# Substitutions in a minibinder against the acetylase RimI

The target was ribosomal protein S18 acetylase RimI from Flavobacteriia.

Target sequence: METRILTQKEGMLQQLEILQQLYPDYTIEKYGTLLDDILKGNYQQIIVTENNKTIALTGVWIGTKLWCGKYVEIDNFVVHEAFRGRKIGDILIEEVNKLAKEIGANQICLDAYTTNFTAGKFYVNHGFVPKGFHFVKFLNH

Starting minibinder sequence: FKYKLKISDDMTEEEAAKVFNEAFKAFYDSIEDKEDGEPQSDEVVKEFMELLNKNVNMFGKIALRQQ

Predicted structure:
Amino acid sequence: METRILTQKEGMLQQLEILQQLYPDYTIEKYGTLLDDILKGNYQQIIVTENNKTIALTGVWIGTKLWCGKYVEIDNFVVHEAFRGRKIGDILIEEVNKLAKEIGANQICLDAYTTNFTAGKFYVNHGFVPKGFHFVKFLNH
Amino acid sequence: FKYKLKISDDMTEEEAAKVFNEAFKAFYDSIEDKEDGEPQSDEVVKEFMELLNKNVNMFGKIALRQQ
């Protein structure tokens, strides 16, 4: 198994298949259009590969907020269904920890649904705690 | 509710995170594993929400002290 950090659209486009576990209806065109906007910000992808197949992926946003300083935000954390139970998620978290240390981040953060207990257990076992609520206002277009 | 939380009014953010991380670990260890997509019982969800409320209240108090 090998880990890589992706910073450019071309490499990220190759990750559509594993991301379709989260977004089954996404096409390459929709994903590519979203990536154009995403890459205006500081977004990277960390992947785990086996035999040149991506078996796990997380996006990471890197930024700074007044209340917490520099942060790394986990987004789109996914392990290939056929590779679950092999602790592949632990490899991804360790790579996120390494990135956060390298850039001097004060925290790693993410959002998960409160009743997604599988994810909650996983993140709590890796030192996370839920600190507050995520408020959303949907905008009509 | 059933969790012994060592909470003090002068806790740092790091101390609170350790206390609640340990409490959430104990919660997750105490519940039955379910298949993906199967809900936990209402009783388990209520227990989670009680622990979550104490956690969020503590971090809210810390945030107010740091202003």

All structures and all effects on binding were computed rather than measured.

## Step 1. Y28L

Tyr28, in the binder's first helix, lay against target residues Phe117, Gly120, Lys121 and Val124. For Y28L, the predicted effect on binding was unfavorable, and the starting design remained the baseline, the best design so far. The variant could not be placed reliably on the target. Leucine probably could not cover this helical surface as a flat ring did.

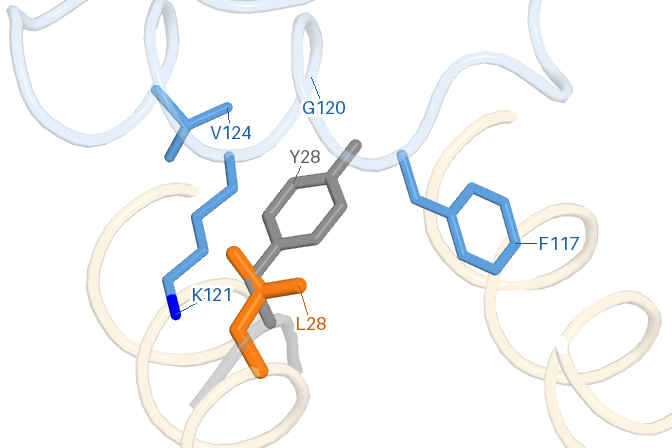
Y28L, with the old side chain in gray, the new one in orange, and target Phe117, Gly120, Lys121 and Val124 in blue. Each close-up shows one of several predicted models, with close polar atoms joined by dashes; the description keeps to bonds found in a majority of the models.

## Step 2. F20D

Phe20, also in the binder's first helix, only grazed target Val129. Grafting F20D onto the baseline loosened its modelled grip and left no dependable binding geometry. So little contact was at stake that the charged aspartate may instead have disturbed the binder's own hydrophobic packing.

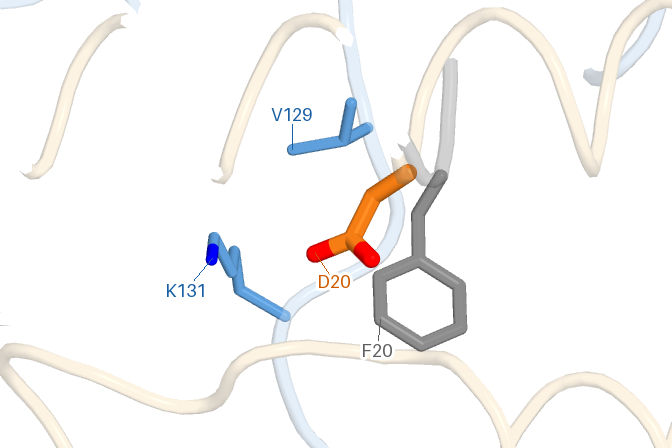
F20D beside target Val129 and Lys131.

## Step 3. N55V

Asn55, in the binder's second helix, formed a hydrogen bond to the backbone of target Pro130. N55V was predicted to weaken binding, and the arrangement of the complex became uncertain. A likely cause was that the valine side chain had no polar group to make this bond.

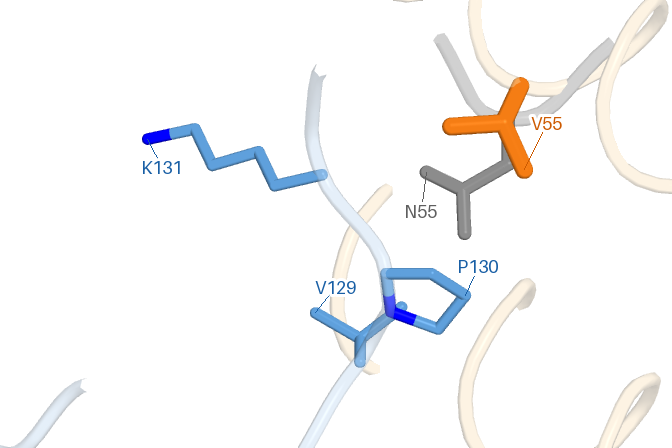
N55V beside target Val129, Pro130 and Lys131.

## Step 4. Y28Q/N55I/V56T

This step changed binder Tyr28, which covered the target helix, Asn55, which bonded to target Pro130, and Val56, which touched target Phe133. The computed verdict on Y28Q/N55I/V56T was unfavorable. No convincing complex emerged. Removing both a ring and a hydrogen bond was plausibly costly, although the individual effects could not be separated.

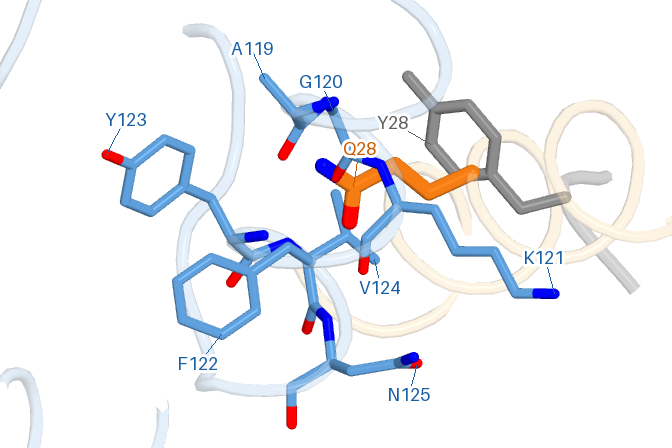
Y28Q, with the variant superimposed on the baseline pose, beside target residues Ala119 through Asn125.

## Step 5. V45F

Val45, in the binder's second helix, made marginal contact with target Phe117. Adding V45F weakened predicted binding, and the binder's position could no longer be assigned with confidence. A rigid ring may have crowded a site already occupied by other binder side chains.

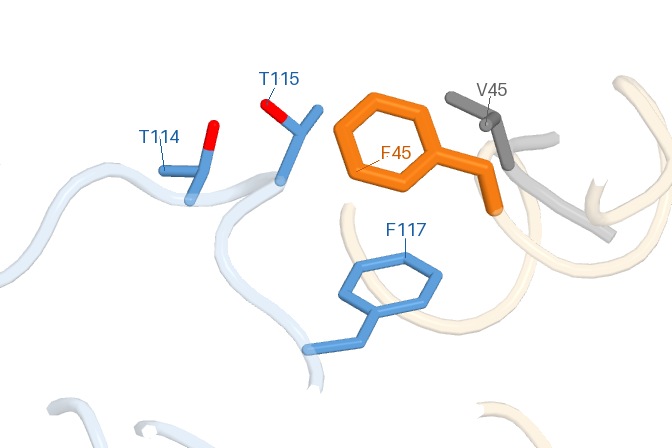
V45F, overlaid on the baseline pose, near target Thr114, Thr115 and Phe117.

## Step 6. Y28M

Y28M put a flexible side chain in place of the binder ring that spanned target Phe117, Gly120, Lys121 and Val124. The substitution was predicted to weaken binding. Like leucine, methionine gave no trustworthy complex, suggesting that hydrophobicity alone was insufficient here.

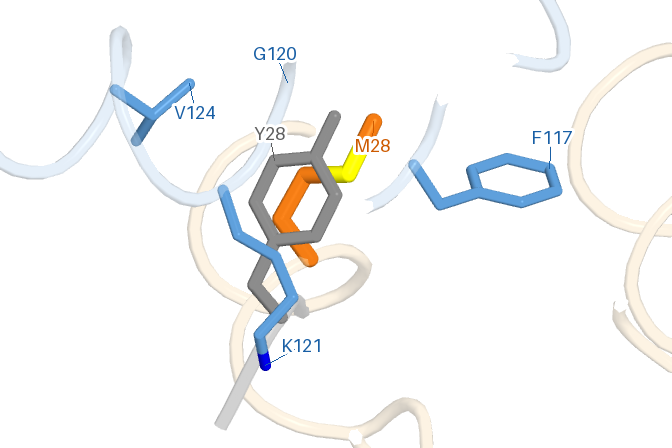
Y28M facing target Phe117, Gly120, Lys121 and Val124.

## Step 7. F48L

Phe48, in the binder's second helix, rested on target Thr114 and Phe117. The predicted effect of F48L was neutral, and it was not retained. Leucine kept only the Phe117 contact, while binder Val56 lost target Phe133. A smaller hydrophobic group apparently sufficed at position 48.

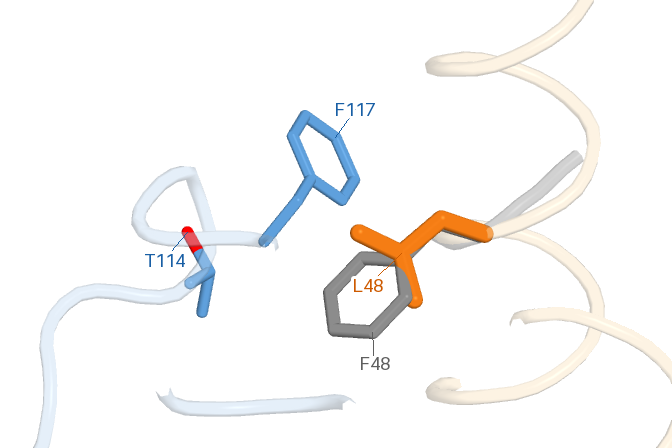
F48L beside target Thr114 and Phe117.

## Step 8. L52V

One helical turn along, binder Leu52 met target Pro130. Introducing L52V left the modelled grip about the same, so leucine stayed. The shorter valine scarcely reached Pro130, which implied that close packing at this spot contributed little.

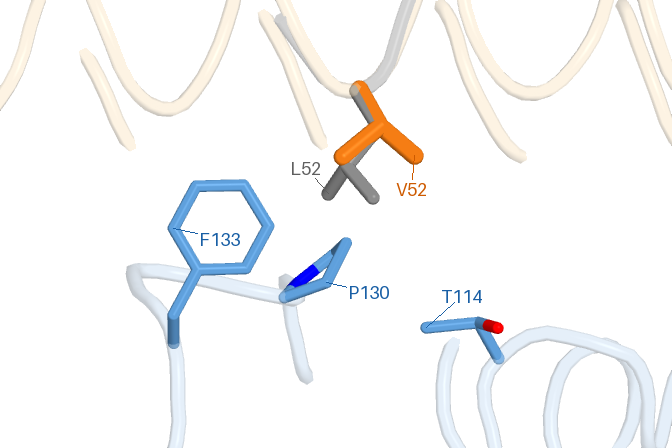
L52V among target Thr114, Pro130 and Phe133.

## Step 9. Q40Y

Gln40, in the loop between the binder's helices, leaned on target Phe117. Q40Y was predicted to leave binding essentially unchanged and was not adopted. Tyrosine touched the same residue, and its ring seemed to offer no advantage over glutamine.

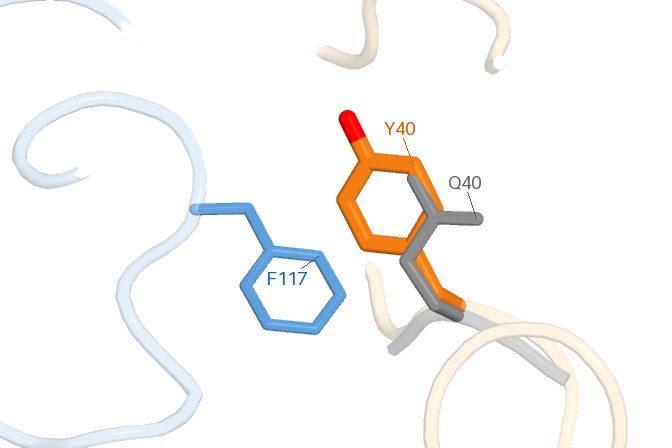
Q40Y beside target Phe117.

## Step 10. E35P

Glu35, in the same binder loop, had no persistent contact with the target. The computed verdict on E35P was favorable, and the variant became the baseline. Proline had no persistent contact either, so the interface did not explain the gain. Its ring, which restricts backbone rotation, may have steadied the loop in a shape suited to binding.

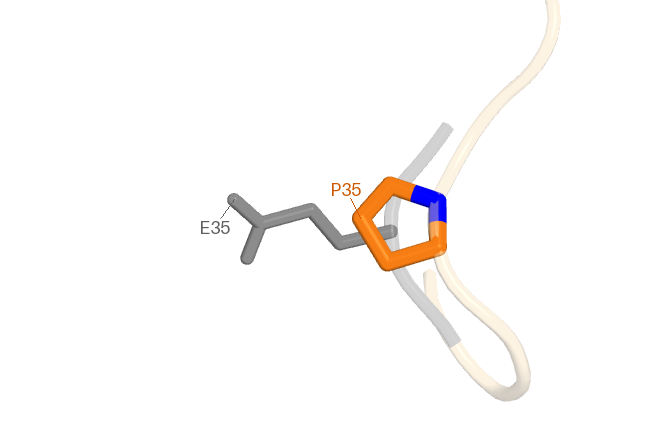
E35P, with no target residue close enough to be drawn.

## Step 11. Y28F/D33V/V45Q

In the binder, Tyr28 covered the target helix, loop residue Asp33 formed a salt bridge with target Lys121, and Val45 brushed target Phe117. Grafting Y28F/D33V/V45Q onto the baseline improved its predicted grip, and all three substitutions were carried forward.

Phe28 preserved the tyrosine's contacts, while Val33 exchanged the salt bridge for packing against target Phe117. Gln45 formed a hydrogen bond to the backbone of target Thr114 and lay against Thr115 and Phe117. Elsewhere, binder Met49 reached target Thr114 and binder Val56 reached target Lys131, while binder Asp36 lost its salt bridge to target Arg84. Better burial of Phe117 and the new hydrogen bond may have outweighed the lost charge pairs, but no single substitution could be credited.

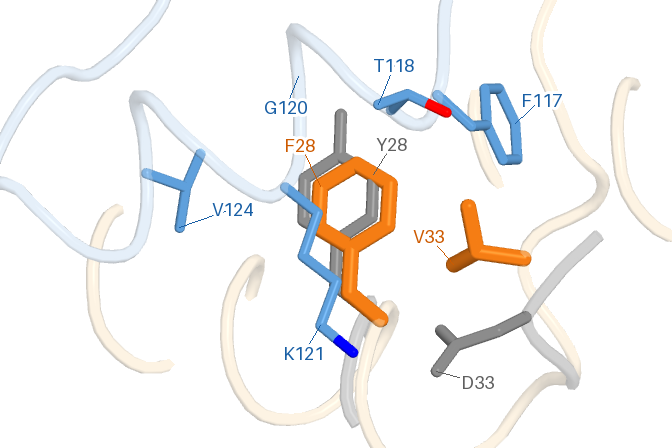
Y28F and D33V beside target Phe117, Thr118, Gly120, Lys121 and Val124.

## Step 12. K34Y

Binder loop residue Lys34 made only glancing contact with target Thr118. K34Y was predicted to weaken binding and was discarded. The backbone of Tyr34 formed a hydrogen bond to Thr118, and binder Val33 gained target Lys121, but binder Lys25 lost target Asn125. These contacts did not clearly explain the decline, and a new hydrogen bond was evidently no guarantee of improvement.

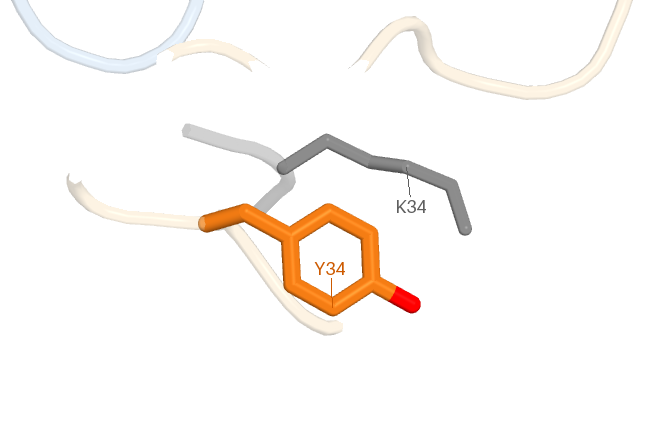
K34Y, with no target residue near enough to appear.

## Step 13. N21A/P35K/V44S

Asn21, in the binder's first helix, formed hydrogen bonds to the backbone of target Val124 and Phe128 and touched Gly127. Binder Pro35 grazed target Thr118, and Val44, in the binder's second helix, met target Phe117. For N21A/P35K/V44S the predicted verdict was unfavorable, and the baseline stood.

Ala21 lost the hydrogen bonds and only skimmed target Val124, Phe128 and Val129. Lys35 still grazed Thr118, and Ser44 hardly reached Phe117. Lost polar anchoring, thinner packing or a looser loop could each have contributed.

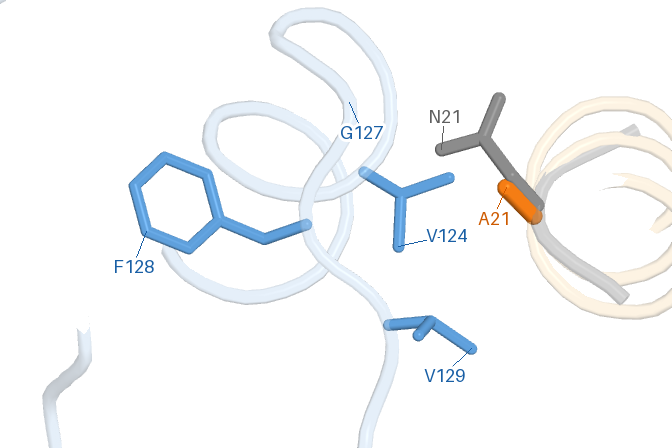
N21A near target Val124, Gly127, Phe128 and Val129.

## Step 14. D36V/Q40R/F48W

In the baseline model, binder Asp36 formed a hydrogen bond to target Thr118. Binder Gln40 and Phe48 both touched target Phe117, with Phe48 also reaching Thr114. Adding D36V/Q40R/F48W loosened the modelled grip, and the set was dropped.

Val36 lay against target Asn116, Arg40 kept Phe117 and bonded to the backbone of target Thr115, and Trp48 retained its predecessor's partners. However, binder Val44 lost Phe117, and binder Gln45 lost both its bond to Thr114 and its contact with Thr115. The larger side chains may have displaced their neighbors, although no substitution was tested alone.

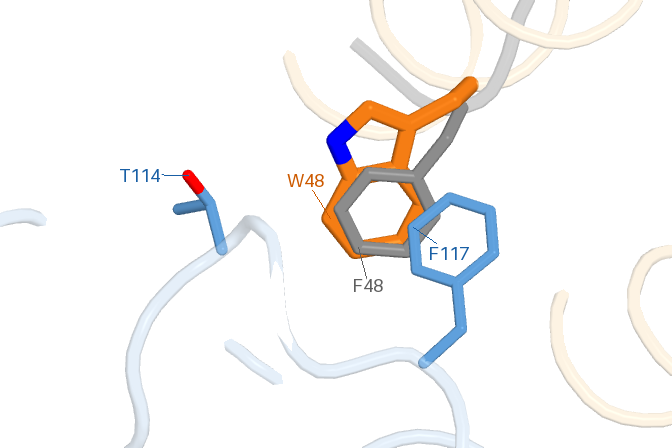
F48W beside target Thr114 and Phe117.

## Step 15. K25H

Lys25, in the binder's first helix, lay across target Val124 and Asn125. K25H was predicted to leave binding about the same and was not kept. Histidine held only Asn125, and binder Gln45 lost target Thr115, suggesting that the missing contacts were of minor importance.

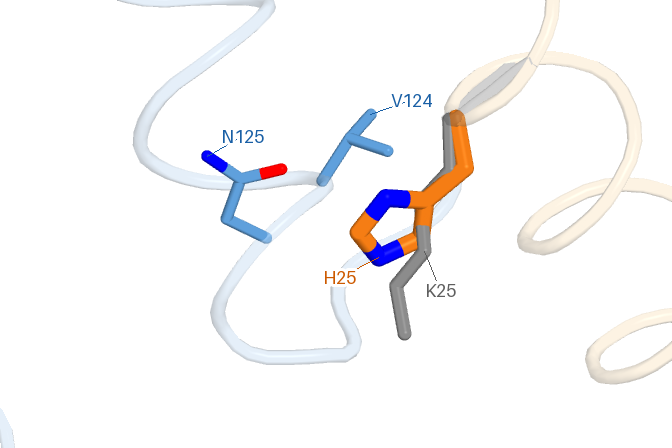
K25H beside target Val124 and Asn125.

## Step 16. N55S

Binder Asn55 now rested against target Pro130 as well as bonding to its backbone. The computed verdict on N55S was strongly favorable, and the variant became the baseline. Serine kept the hydrogen bond without the packing, and binder Phe24 gained contact with target Val129. The shorter side chain may have let the surfaces settle closer while supplying a hydrogen bond donor that valine and isoleucine had lacked.

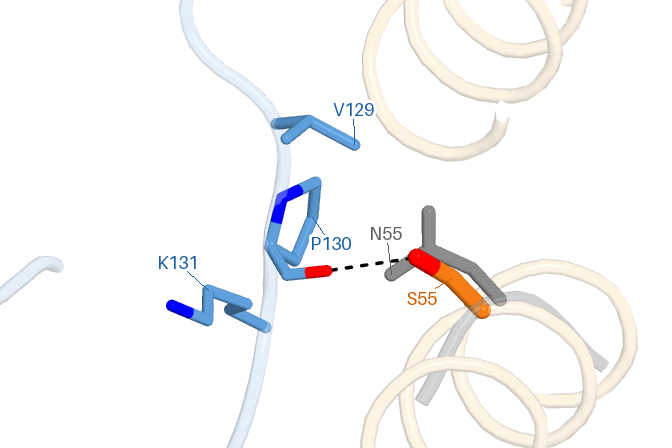
N55S beside target Val129, Pro130 and Lys131.

## Step 17. F48Y

F48Y added a hydroxyl to the binder ring lying on target Thr114 and Phe117. Grafting it onto the baseline left the predicted grip essentially unchanged, and phenylalanine stayed. Tyrosine kept both contacts. Together with the leucine result, this suggested a fairly tolerant packing site.

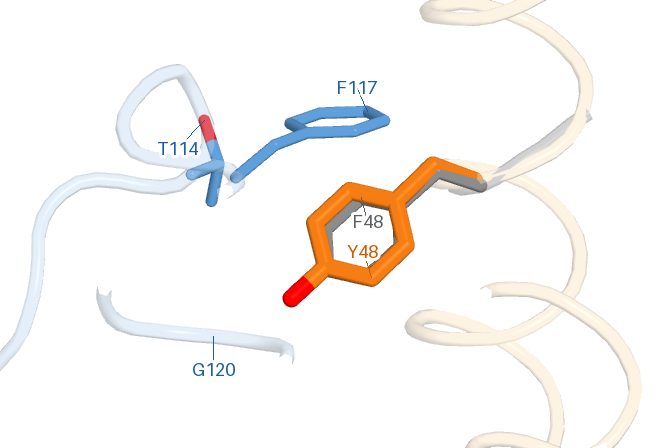
F48Y near target Thr114, Phe117 and Gly120.

## Step 18. F28I

Binder Phe28 covered target Phe117, Gly120, Lys121 and Val124. F28I was predicted to weaken binding greatly and was rejected. No reliable complex was obtained, as with every nonaromatic residue tried here. Because glycine has no side chain, Gly120 probably left a shallow hollow in the target helix that a broad ring filled best.

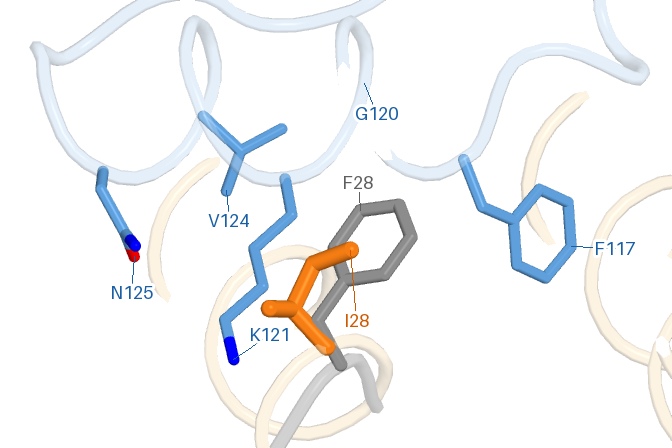
F28I, superimposed on the baseline pose, facing target Phe117, Gly120, Lys121, Val124 and Asn125.

## Step 19. M49W

Met49, in the binder's second helix, touched target Thr114. The predicted verdict on M49W was neutral, so methionine remained. Tryptophan spanned target Thr114 and Phe133, and binder Asp36 gained target Asn116. Binder Gln45, however, lost its bond to Thr114 and its packing against target Thr115 and Phe117. The gains and losses may have cancelled.

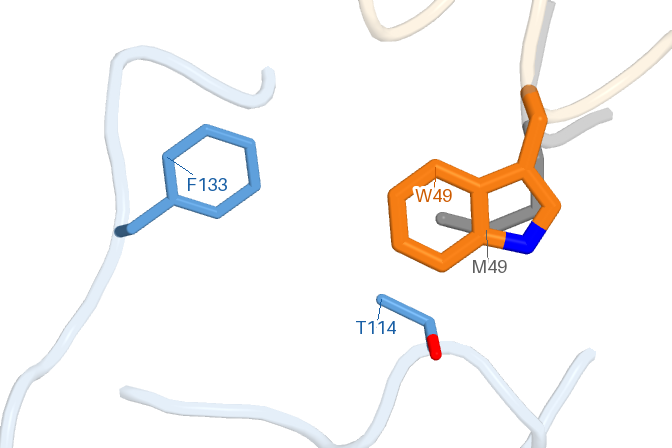
M49W beside target Thr114 and Phe133.

## The final design and what the target favored

The best design carried Y28F/D33V/E35P/V45Q/N55S. It was predicted to bind far better than the starting design, and its interface was modelled with confidence.

Final sequence: FKYKLKISDDMTEEEAAKVFNEAFKAFFDSIEVKPDGEPQSDEVQKEFMELLNKSVNMFGKIALRQQ

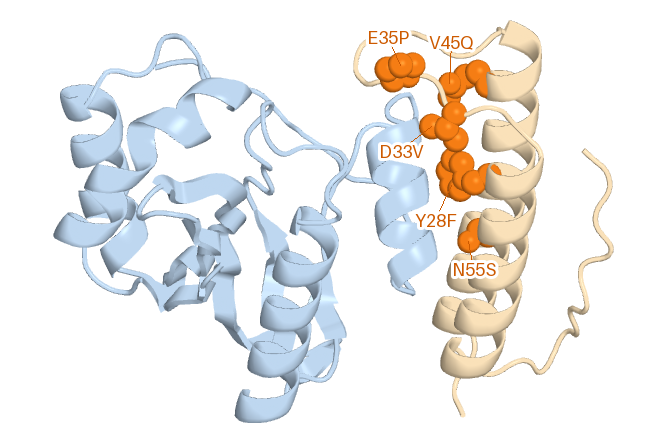
The final complex, with the target in pale blue, the binder in pale orange, and side chains that differ from the start as orange spheres.

The predictions favored an aromatic ring at binder position 28, lying over target Gly120 between Phe117, Lys121 and Val124. They also favored a largely hydrophobic enclosure for target Phe117, to which binder Phe27, Ile31, Val33, Val44 and Phe48 contributed. Position 48 accepted leucine or tyrosine, and the nearby loop did better with proline at position 35.

Along the target's loops, the favored design used polar side chains to reach the backbone. The clearest case was the small donor Ser55, bonded to target Pro130. Binder Asn21 and Gln45 played similar roles, although their support came from combined substitutions. Binder Phe24, Leu52, Val56 and Phe59 covered the target stretch from Val129 to Phe133. The final model also paired binder Glu13 with target Lys131 and, once again, binder Asp36 with target Arg84, but neither salt bridge was tested in isolation.

The predictions argued against nonaromatic residues at binder position 28, branched nonpolar residues at 55, aspartate at 20, tyrosine at 34 and phenylalanine at 45. Larger aromatic side chains at 40, 48 and 49 brought no predicted gain, so a close fit appeared to matter more than added bulk.